# A nanobody against a Propionibacteriaceae SAM-dependent methyltransferase

The surface this nanobody covers on a SAM-dependent methyltransferase from Propionibacteriaceae centres on one face of a helix and its neighbouring loops. The helix presents glutamate, arginine and histidine, while the loops mix acidic side chains with tryptophan and leucine.

Target sequence: MSAQRAAAQCWQAIAAVLTGERPEPPARPDWRADSVADWLVSLGWDRQALGERRRHCQQERLVWPDRLPDDLASGLEFARYSALLAEVRRLLGVDGLPSAIHHGPRIIGPAEERLLREVPPHSVQS

Starting nanobody: QVQLVESGGGLVQPGRSLRLSCAASGYLIRLYEMAWYRQAPGKQRELVASITARGKTTYADSVKGRFTISRDNGKNTVYLQMNSLKPEDTAVYYCNVGQRDYWGQGTQVTVSS

Predicted starting complex, target first:
């Protein structure tokens, strides 16, 4: 009941903010980042595809990761979600440390982009 | 700047077909789920069809077998082929990117004798 539902909600939340899609998680989701990453890759969201989406959003000044939908945020274990999301992003090469060498700083305001990505630990991110 | 422009609506007799188009700019649609919604007078807006970035489609029960969503990533355009139209399909049809809160003018489809 609740333990598997909590993990499934968390997997969906991670998929939603990284891809904008709401795929159904497998029947027995766990709390391992490599399991979530493998799942996303199986859906076609590998390192290259997520990198393309991130870069496109940066170029078009669209927010990425996407805003977490309200229904997925309700009752979500945010501390576990945040830790899992950070590790999944690291595994898939789209982690929270923005590259200073990407071409955004010369086209757009780099300080604003870095601040948007580097949210203080005590801030709510939904 | 992001824009979604719907076209292809019109007045048609029952049983006929229409093809709706949604031309996108500012979004590279191959990276996003795209959807068609519709809203009839006095009713809530409802999902008609969606297509994921990887091509998986979903349809409302009321349109399965009659409507087909597709995309042309080269033209950055999403289509809704509507066959065997019924008066119940009368609505304003809207294109949507990833369920974001953006609703353009839409395109009117009217199915009437």
């Amino acid at each position: 009941m609740s333990a598997q539902r909590a993990a499934a909600q968390c997997w969906q939340a991670i998929a939603a903010v990284l891809t904008g899609e709401r795929p159904e998680p497998p029947a027995r989701p766990d709390w391992r980042a490599d399991s979530v990453a493998d799942w996303l890759v199986s859906l076609g969201w590998d390192r290259q595809a997520l990198g393309e989406r991130r870069r496109h959003c940066q170029q078009e000044r669209l927010v990425w990761p996407d805003r977490l939908p309200d229904d997925l945020a309700s009752g979500l274990e945010f501390a576990r979600y945040s830790a899992l999301l950070a590790e999944v992003r690291r595994l898939l090469g789209v982690d929270g440390l923005p590259s200073a060498i990407h071409h955004g700083p010369r086209i757009i305001g780099p300080a604003e982009e870095r601040l948007l990505r580097e949210v203080p630990p005590h801030s709510v991110q939904s | 700047q992001v824009q979604l422009v719907e076209s292809g609506g019109g007045l048609v007799q029952p049983g006929r077909s229409l093809r709706l188009s949604c031309a996108a700019s500012g979004y590279l649609i191959r990276l996003y789920e795209m959807a068609w919604y519709r809203q009839a007078p006095g009713k809530q807006r409802e999902l008609v069809a969606s297509i994921t970035a990887r091509g998986k489609t979903t349809y409302a029960d009321s349109v399965k077998g009659r409507f087909t969503i597709s995309r042309d990533n080269g033209k950055n355009t999403v289509y809704l082929q509507m066959n065997s139209l019924k008066p119940e399909d009368t609505a304003v049809y809207y294109c949507n990117v990833g369920q974001r809160d953006y609703w353009g003018q839409g395109t009117q489809v009217t199915v009437s004798s």

Numbering runs sequentially along each chain and follows no antibody scheme. Initially, the binder's first recognition loop, CDR1, lies against target Glu52, Arg53 and His56 on the helix. CDR2 meets target Glu21, Gly44 and Trp45, and CDR3 reaches target Asp66.

All structures and binding changes here are computed, not measured. Each variant is made from the current lead, the best binder so far, and compared with it.

## Tyrosine 27 to threonine and arginine 54 to histidine

With threonine in CDR1 and histidine in CDR2, predicted binding is far weaker. The original tyrosine rests against target Leu62 and the arginine against target Gly44. The variant cannot be placed reliably, and neither substitution can be blamed alone.

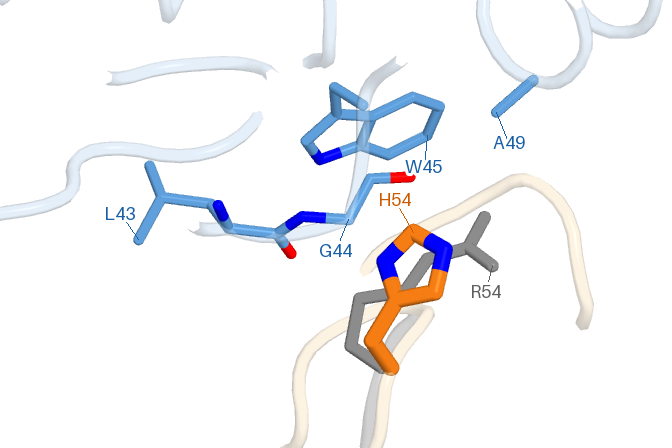
Binder arginine 54 (gray) to histidine (orange), with target Leu43, Gly44, Trp45 and Ala49 in blue. The close-ups each come from a single predicted structure, whose polar contacts are dashed; the text goes by what most predictions agree on, which may be fewer bonds.

## Glutamine 99 to phenylalanine

Phenylalanine at this CDR3 position ranks lower. The glutamine has no consistent partner on the target, and the variant's placement is uncertain, so contacts do not explain the loss.

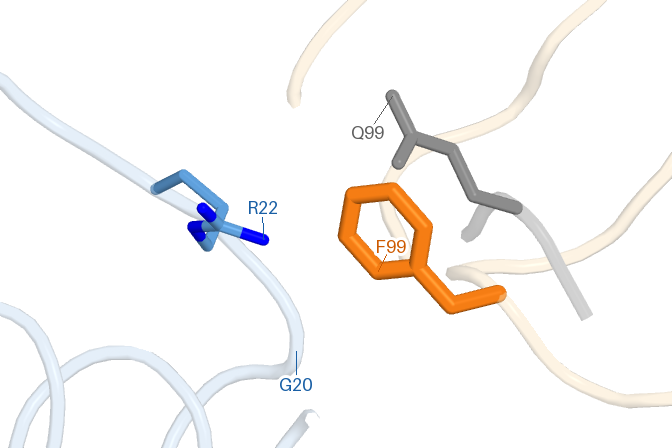
Binder glutamine 99 to phenylalanine, with target Gly20 and Arg22.

## Leucine 31 to glycine

Glycine here in CDR1 is predicted to weaken binding greatly. Leucine lies against target Glu52 and His56, with a backbone hydrogen bond to target Arg53. No dependable complex emerges for glycine, plausibly because it removes nonpolar surface and loosens the loop.

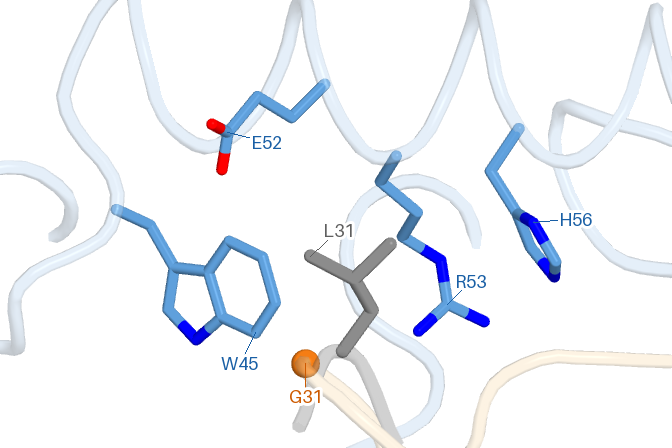
Binder leucine 31 to glycine, overlaid on the earlier pose, with target Glu52, Arg53 and His56.

## Tyrosine 27 to leucine and arginine 100 to threonine

Leucine in CDR1 combined with threonine in CDR3 ranks far lower. The variant replaces the ring touching target Leu62 and the charge forming a salt bridge with target Asp66, and its binding geometry is unresolved. Either change could be responsible.

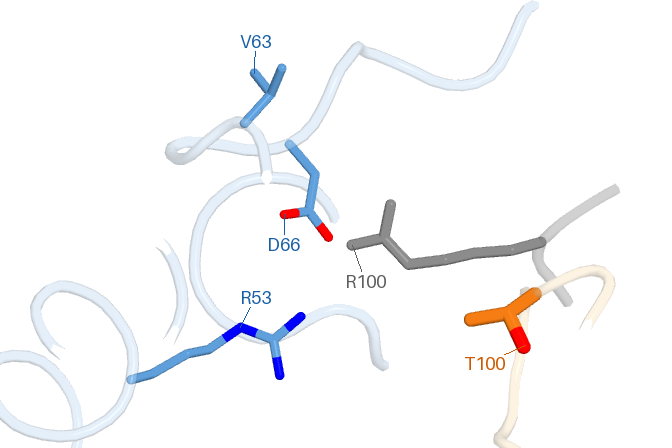
Binder arginine 100 to threonine, with target Arg53, Val63 and Asp66.

## Leucine 28 to isoleucine

Isoleucine at this CDR1 position leaves predicted affinity essentially unchanged. It keeps leucine's contact with target His56 but loses the backbone hydrogen bond. New interactions may compensate: binder Tyr32 hydrogen-bonds to target His56, binder Gln99 bonds to the backbone of target Gly20, and binder Arg54 touches target Leu43. The substitution is not kept.

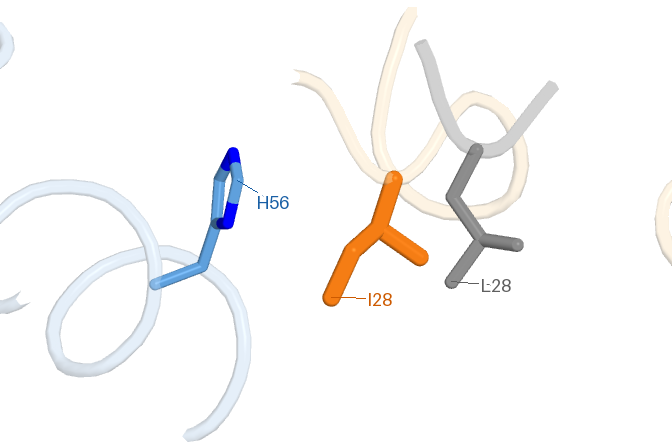
Binder leucine 28 to isoleucine, with target His56.

## Tyrosine 32 to aspartate

Predicted binding is much weaker with aspartate in this part of CDR1. Tyrosine lies against target Arg53 and His56, whereas the variant has no trustworthy placement. A short carboxylate probably cannot replace the ring's broad surface, even near an arginine.

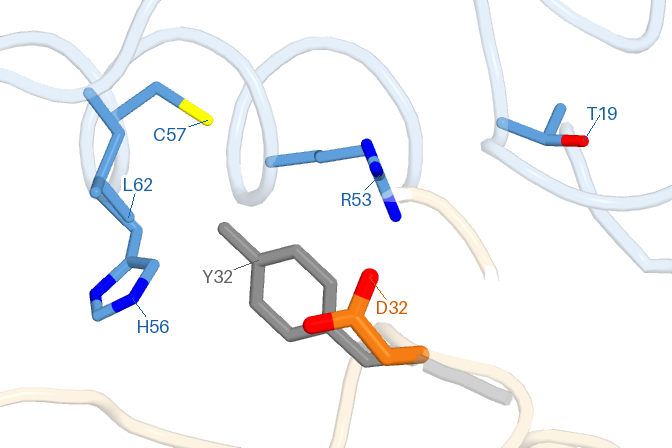
Binder tyrosine 32 to aspartate, overlaid on the earlier pose, with target Arg53, His56 and Cys57.

## Arginine 54 to phenylalanine

Phenylalanine in CDR2 is predicted to strengthen binding greatly. Arginine contacts target Gly44, and the new ring keeps that contact while adding target Trp45. Glycine leaves its backbone accessible and tryptophan offers nonpolar surface, which likely suits a hydrophobic ring better than a flexible, charged chain. This variant becomes the current lead.

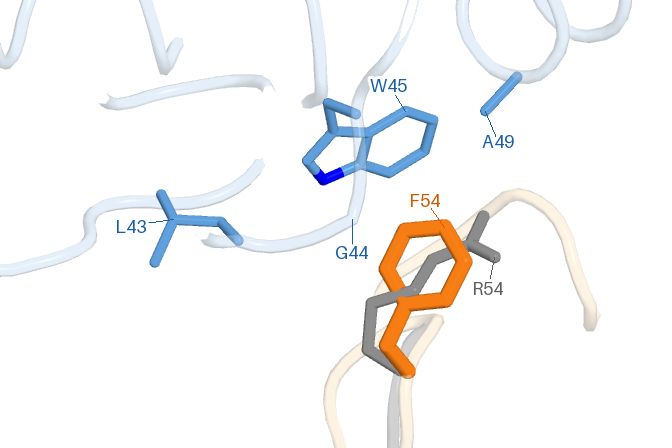
Binder arginine 54 to phenylalanine, with target Leu43, Gly44, Trp45 and Ala49.

## Tyrosine 32 to phenylalanine

Predicted affinity is higher with phenylalanine at position 32. In the current lead, the tyrosine touches target Arg53 and His56 and also hydrogen-bonds to the histidine. Phenylalanine gives up that bond, retains both neighbours and gains target Cys57, suggesting that the ring matters more than its hydroxyl. Binder Phe32 is carried forward with Phe54.

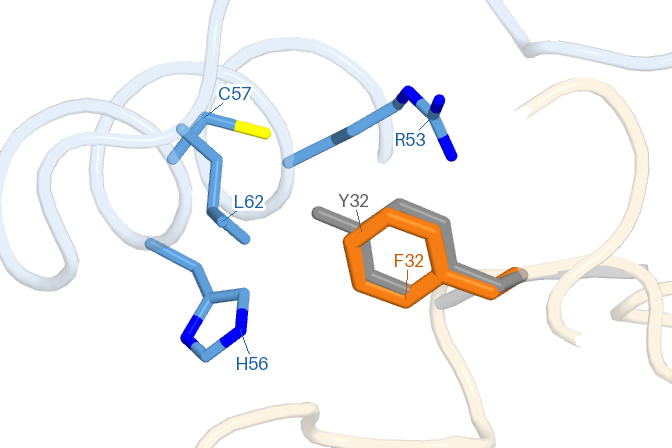
Binder tyrosine 32 to phenylalanine, with target Arg53, His56, Cys57 and Leu62.

## Leucine 31 to isoleucine

The isoleucine variant ranks lower. Both isomers touch target Glu52, Arg53 and His56 and make the backbone hydrogen bond to Arg53, but binder Phe32 now loses target Cys57. Branching next to the backbone may disturb the seating of that adjacent ring.

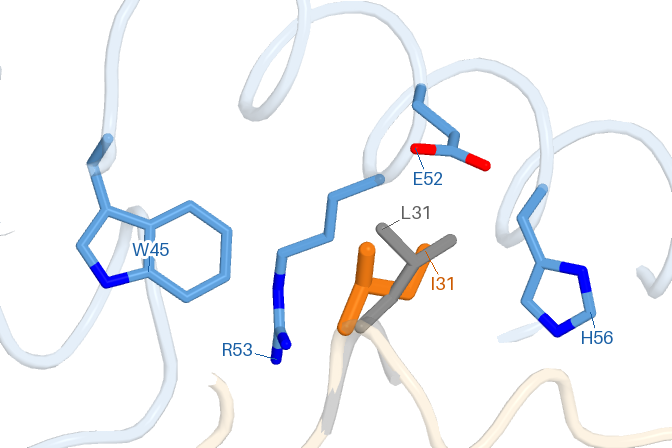
Binder leucine 31 to isoleucine, overlaid in the new pose, with target Glu52, Arg53 and His56.

## Arginine 100 to tyrosine

Tyrosine at this CDR3 site is predicted to weaken binding. In the current lead, arginine forms a salt bridge with target Asp66 and hydrogen-bonds to the backbone of target Val63. Tyrosine offers only a hydrogen bond to Asp66. Arginine's interactions apparently outweigh any repulsion from nearby target Arg53.

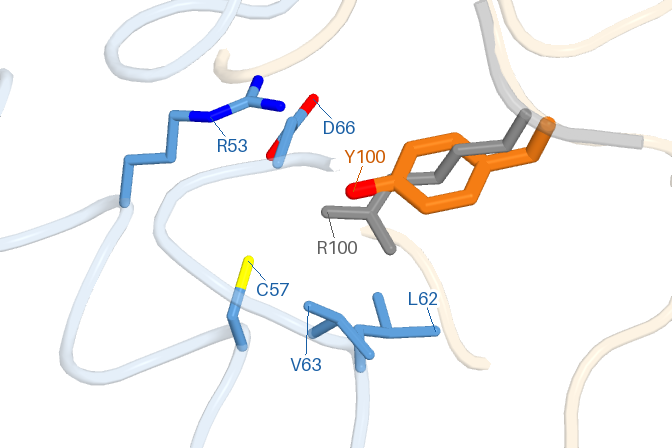
Binder arginine 100 to tyrosine, with target Arg53, Val63 and Asp66.

## Leucine 31 to asparagine

With asparagine at position 31, predicted affinity is far lower. Leucine's fit against target Glu52, Arg53 and His56 gives way to an uncertain arrangement. The two side chains are similar in shape, so the loss of hydrophobic character is a likely cause.

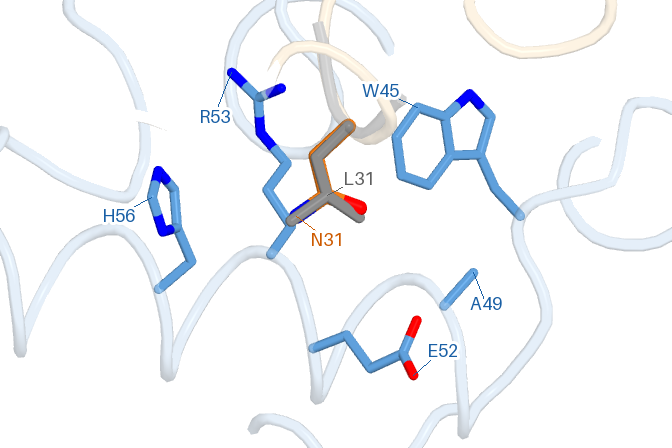
Binder leucine 31 to asparagine, overlaid on the earlier pose, with target Glu52, Arg53 and His56.

## Glutamine 99 to leucine

Leucine at position 99 ranks about level with the current lead and is not adopted. The glutamine by now touches target Arg22, while leucine only grazes target Asp66. Neither contact seems to contribute much.

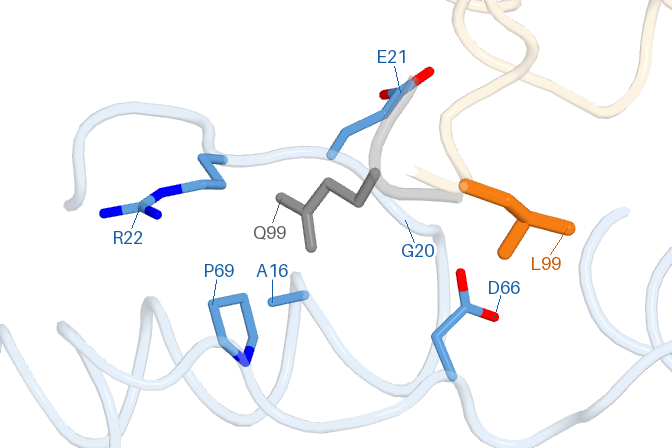
Binder glutamine 99 to leucine, with target Arg22, Asp66 and Pro69.

## Leucine 31 to valine

Predicted binding is weaker with valine. It keeps leucine's contacts with target Glu52 and Arg53, including the backbone hydrogen bond, but trades target His56 for Trp45. Binder Leu28 also gains target Glu52. Like isoleucine, valine branches beside the backbone, a shape that may fit this helix less well.

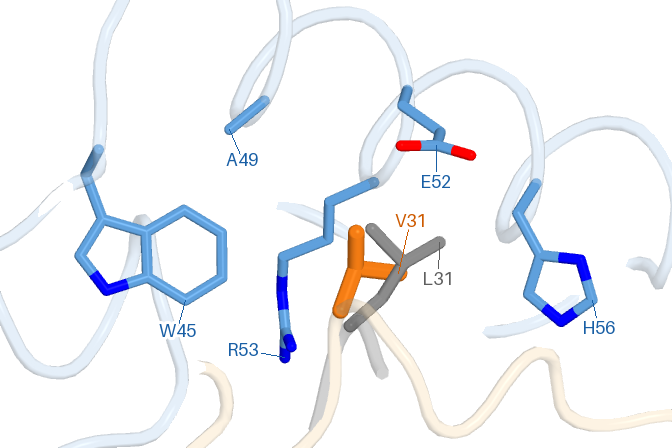
Binder leucine 31 to valine, with target Trp45, Glu52, Arg53 and His56.

## Leucine 31 to tyrosine and glutamate 33 to leucine

With tyrosine and leucine together in CDR1, predicted binding is stronger. Binder Tyr31 preserves the contacts with target Glu52, Arg53 and His56 and the backbone hydrogen bond. Binder Leu33 touches target Glu21, as the glutamate does. Target Leu62 exchanges binder Tyr27 for Phe32 and Tyr102, and binder Arg30 loses its salt bridge to target Glu52.

Leucine may relieve repulsion between the glutamates, and tyrosine may cover the helix more fully, but their contributions cannot be separated. Both enter the current lead.

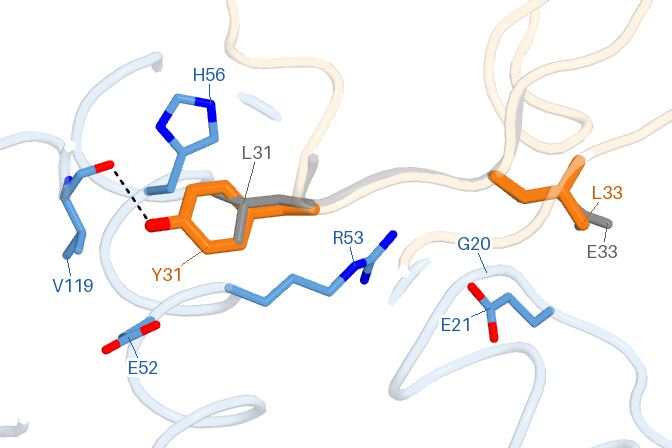
Binder leucine 31 to tyrosine and glutamate 33 to leucine, overlaid in the new pose, with target Glu21, Glu52, Arg53 and His56.

## Glycine 26 to arginine and threonine 52 to proline

Arginine in CDR1 paired with proline in CDR2 ranks far lower. Where glycine just brushes target Glu60, arginine hydrogen-bonds to that residue's backbone, touches target Leu62 and bonds through its own backbone to target His56. Proline retains little of threonine's contact with target Glu21.

The binder shifts: its Tyr27 gains target Leu62 and its Phe54 gains target Ala49, but its Tyr31 loses target His56, and its Phe32 and Tyr102 leave Leu62. The new contacts apparently fail to repay this displacement, which either substitution could cause.

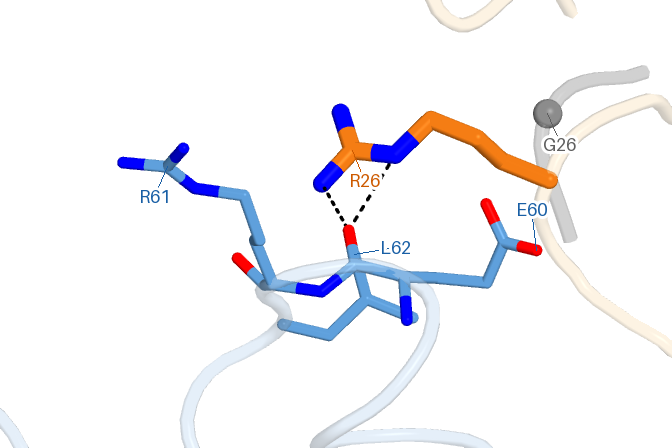
Binder glycine 26 to arginine, with target Glu60, Arg61 and Leu62.

## Glutamine 99 to methionine

Methionine makes no appreciable difference to predicted binding. Glutamine now only skims target Arg22 and Pro69, whereas methionine lies against target Ala16, Gly20, Glu21 and Arg22. The wider contact brings no evident benefit, and glutamine stays.

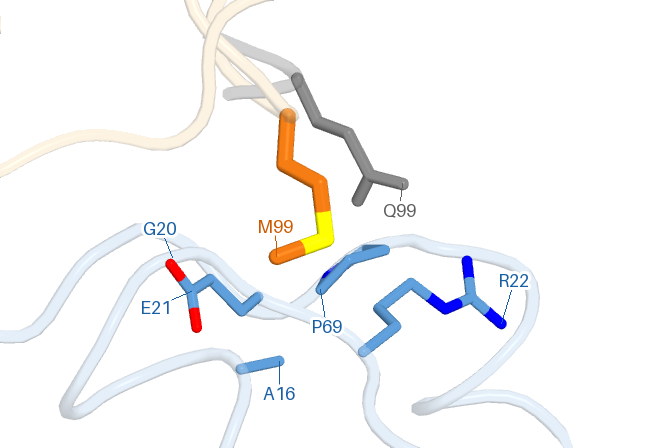
Binder glutamine 99 to methionine, with target Ala16, Gly20, Glu21 and Arg22.

## Leucine 28 to proline

Predicted affinity is much lower with proline at position 28. Leucine touches target His56 and makes a backbone hydrogen bond to it, while proline holds no lasting contact. In the shifted complex, binder Tyr31 leaves target His56 and gains Trp45 and Ala49, and target Leu62 loses binder Phe32 but gains Arg100. Since isoleucine loses the same bond without penalty, proline's backbone constraint and the lost side-chain contact are likelier causes.

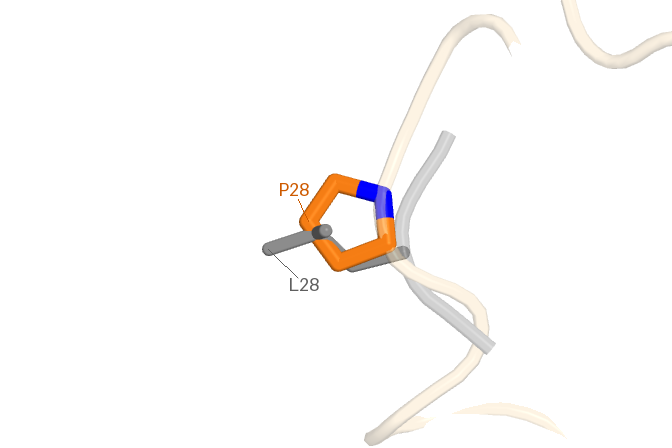
Binder leucine 28 to proline, with the old binder overlaid on the new pose.

## What the target wants from a binder

The best design carries arginine 54 to phenylalanine, tyrosine 32 to phenylalanine, leucine 31 to tyrosine and glutamate 33 to leucine. It ranks far higher than the starting nanobody, and its interface is predicted with confidence.

Final nanobody: QVQLVESGGGLVQPGRSLRLSCAASGYLIRYFLMAWYRQAPGKQRELVASITAFGKTTYADSVKGRFTISRDNGKNTVYLQMNSLKPEDTAVYYCNVGQRDYWGQGTQVTVSS

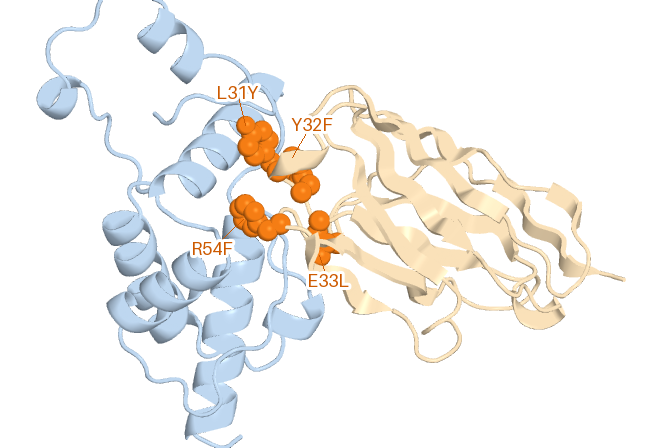
The final complex, with the target pale blue, the binder pale orange and the substituted side chains as orange spheres.

The predictions favor hydrophobic and aromatic CDR1 side chains against the target helix, despite its charges. Binder position 28 takes leucine or isoleucine against target His56. Position 31 suits leucine, or tyrosine when accompanied by Leu33 facing target Glu21. Position 32 does best with phenylalanine across target Arg53, His56, Cys57 and Leu62.

In CDR2, the clearest single gain is phenylalanine at 54 against target Gly44 and Trp45, while binder Thr52 and Ala53 hold target Glu21. In CDR3, the predictions favor arginine at 100 for target Asp66 and Val63, with binder Tyr102 beside target Leu62. Binder position 99 tolerates leucine or methionine without gain.

The predictions argue against glycine, asparagine, isoleucine or valine at binder position 31, aspartate at 32, proline at 28, phenylalanine at 99 and tyrosine at 100. They also disfavor changes that pull binder Tyr31 and Phe32 away from target His56 and Leu62, even when new contacts form elsewhere.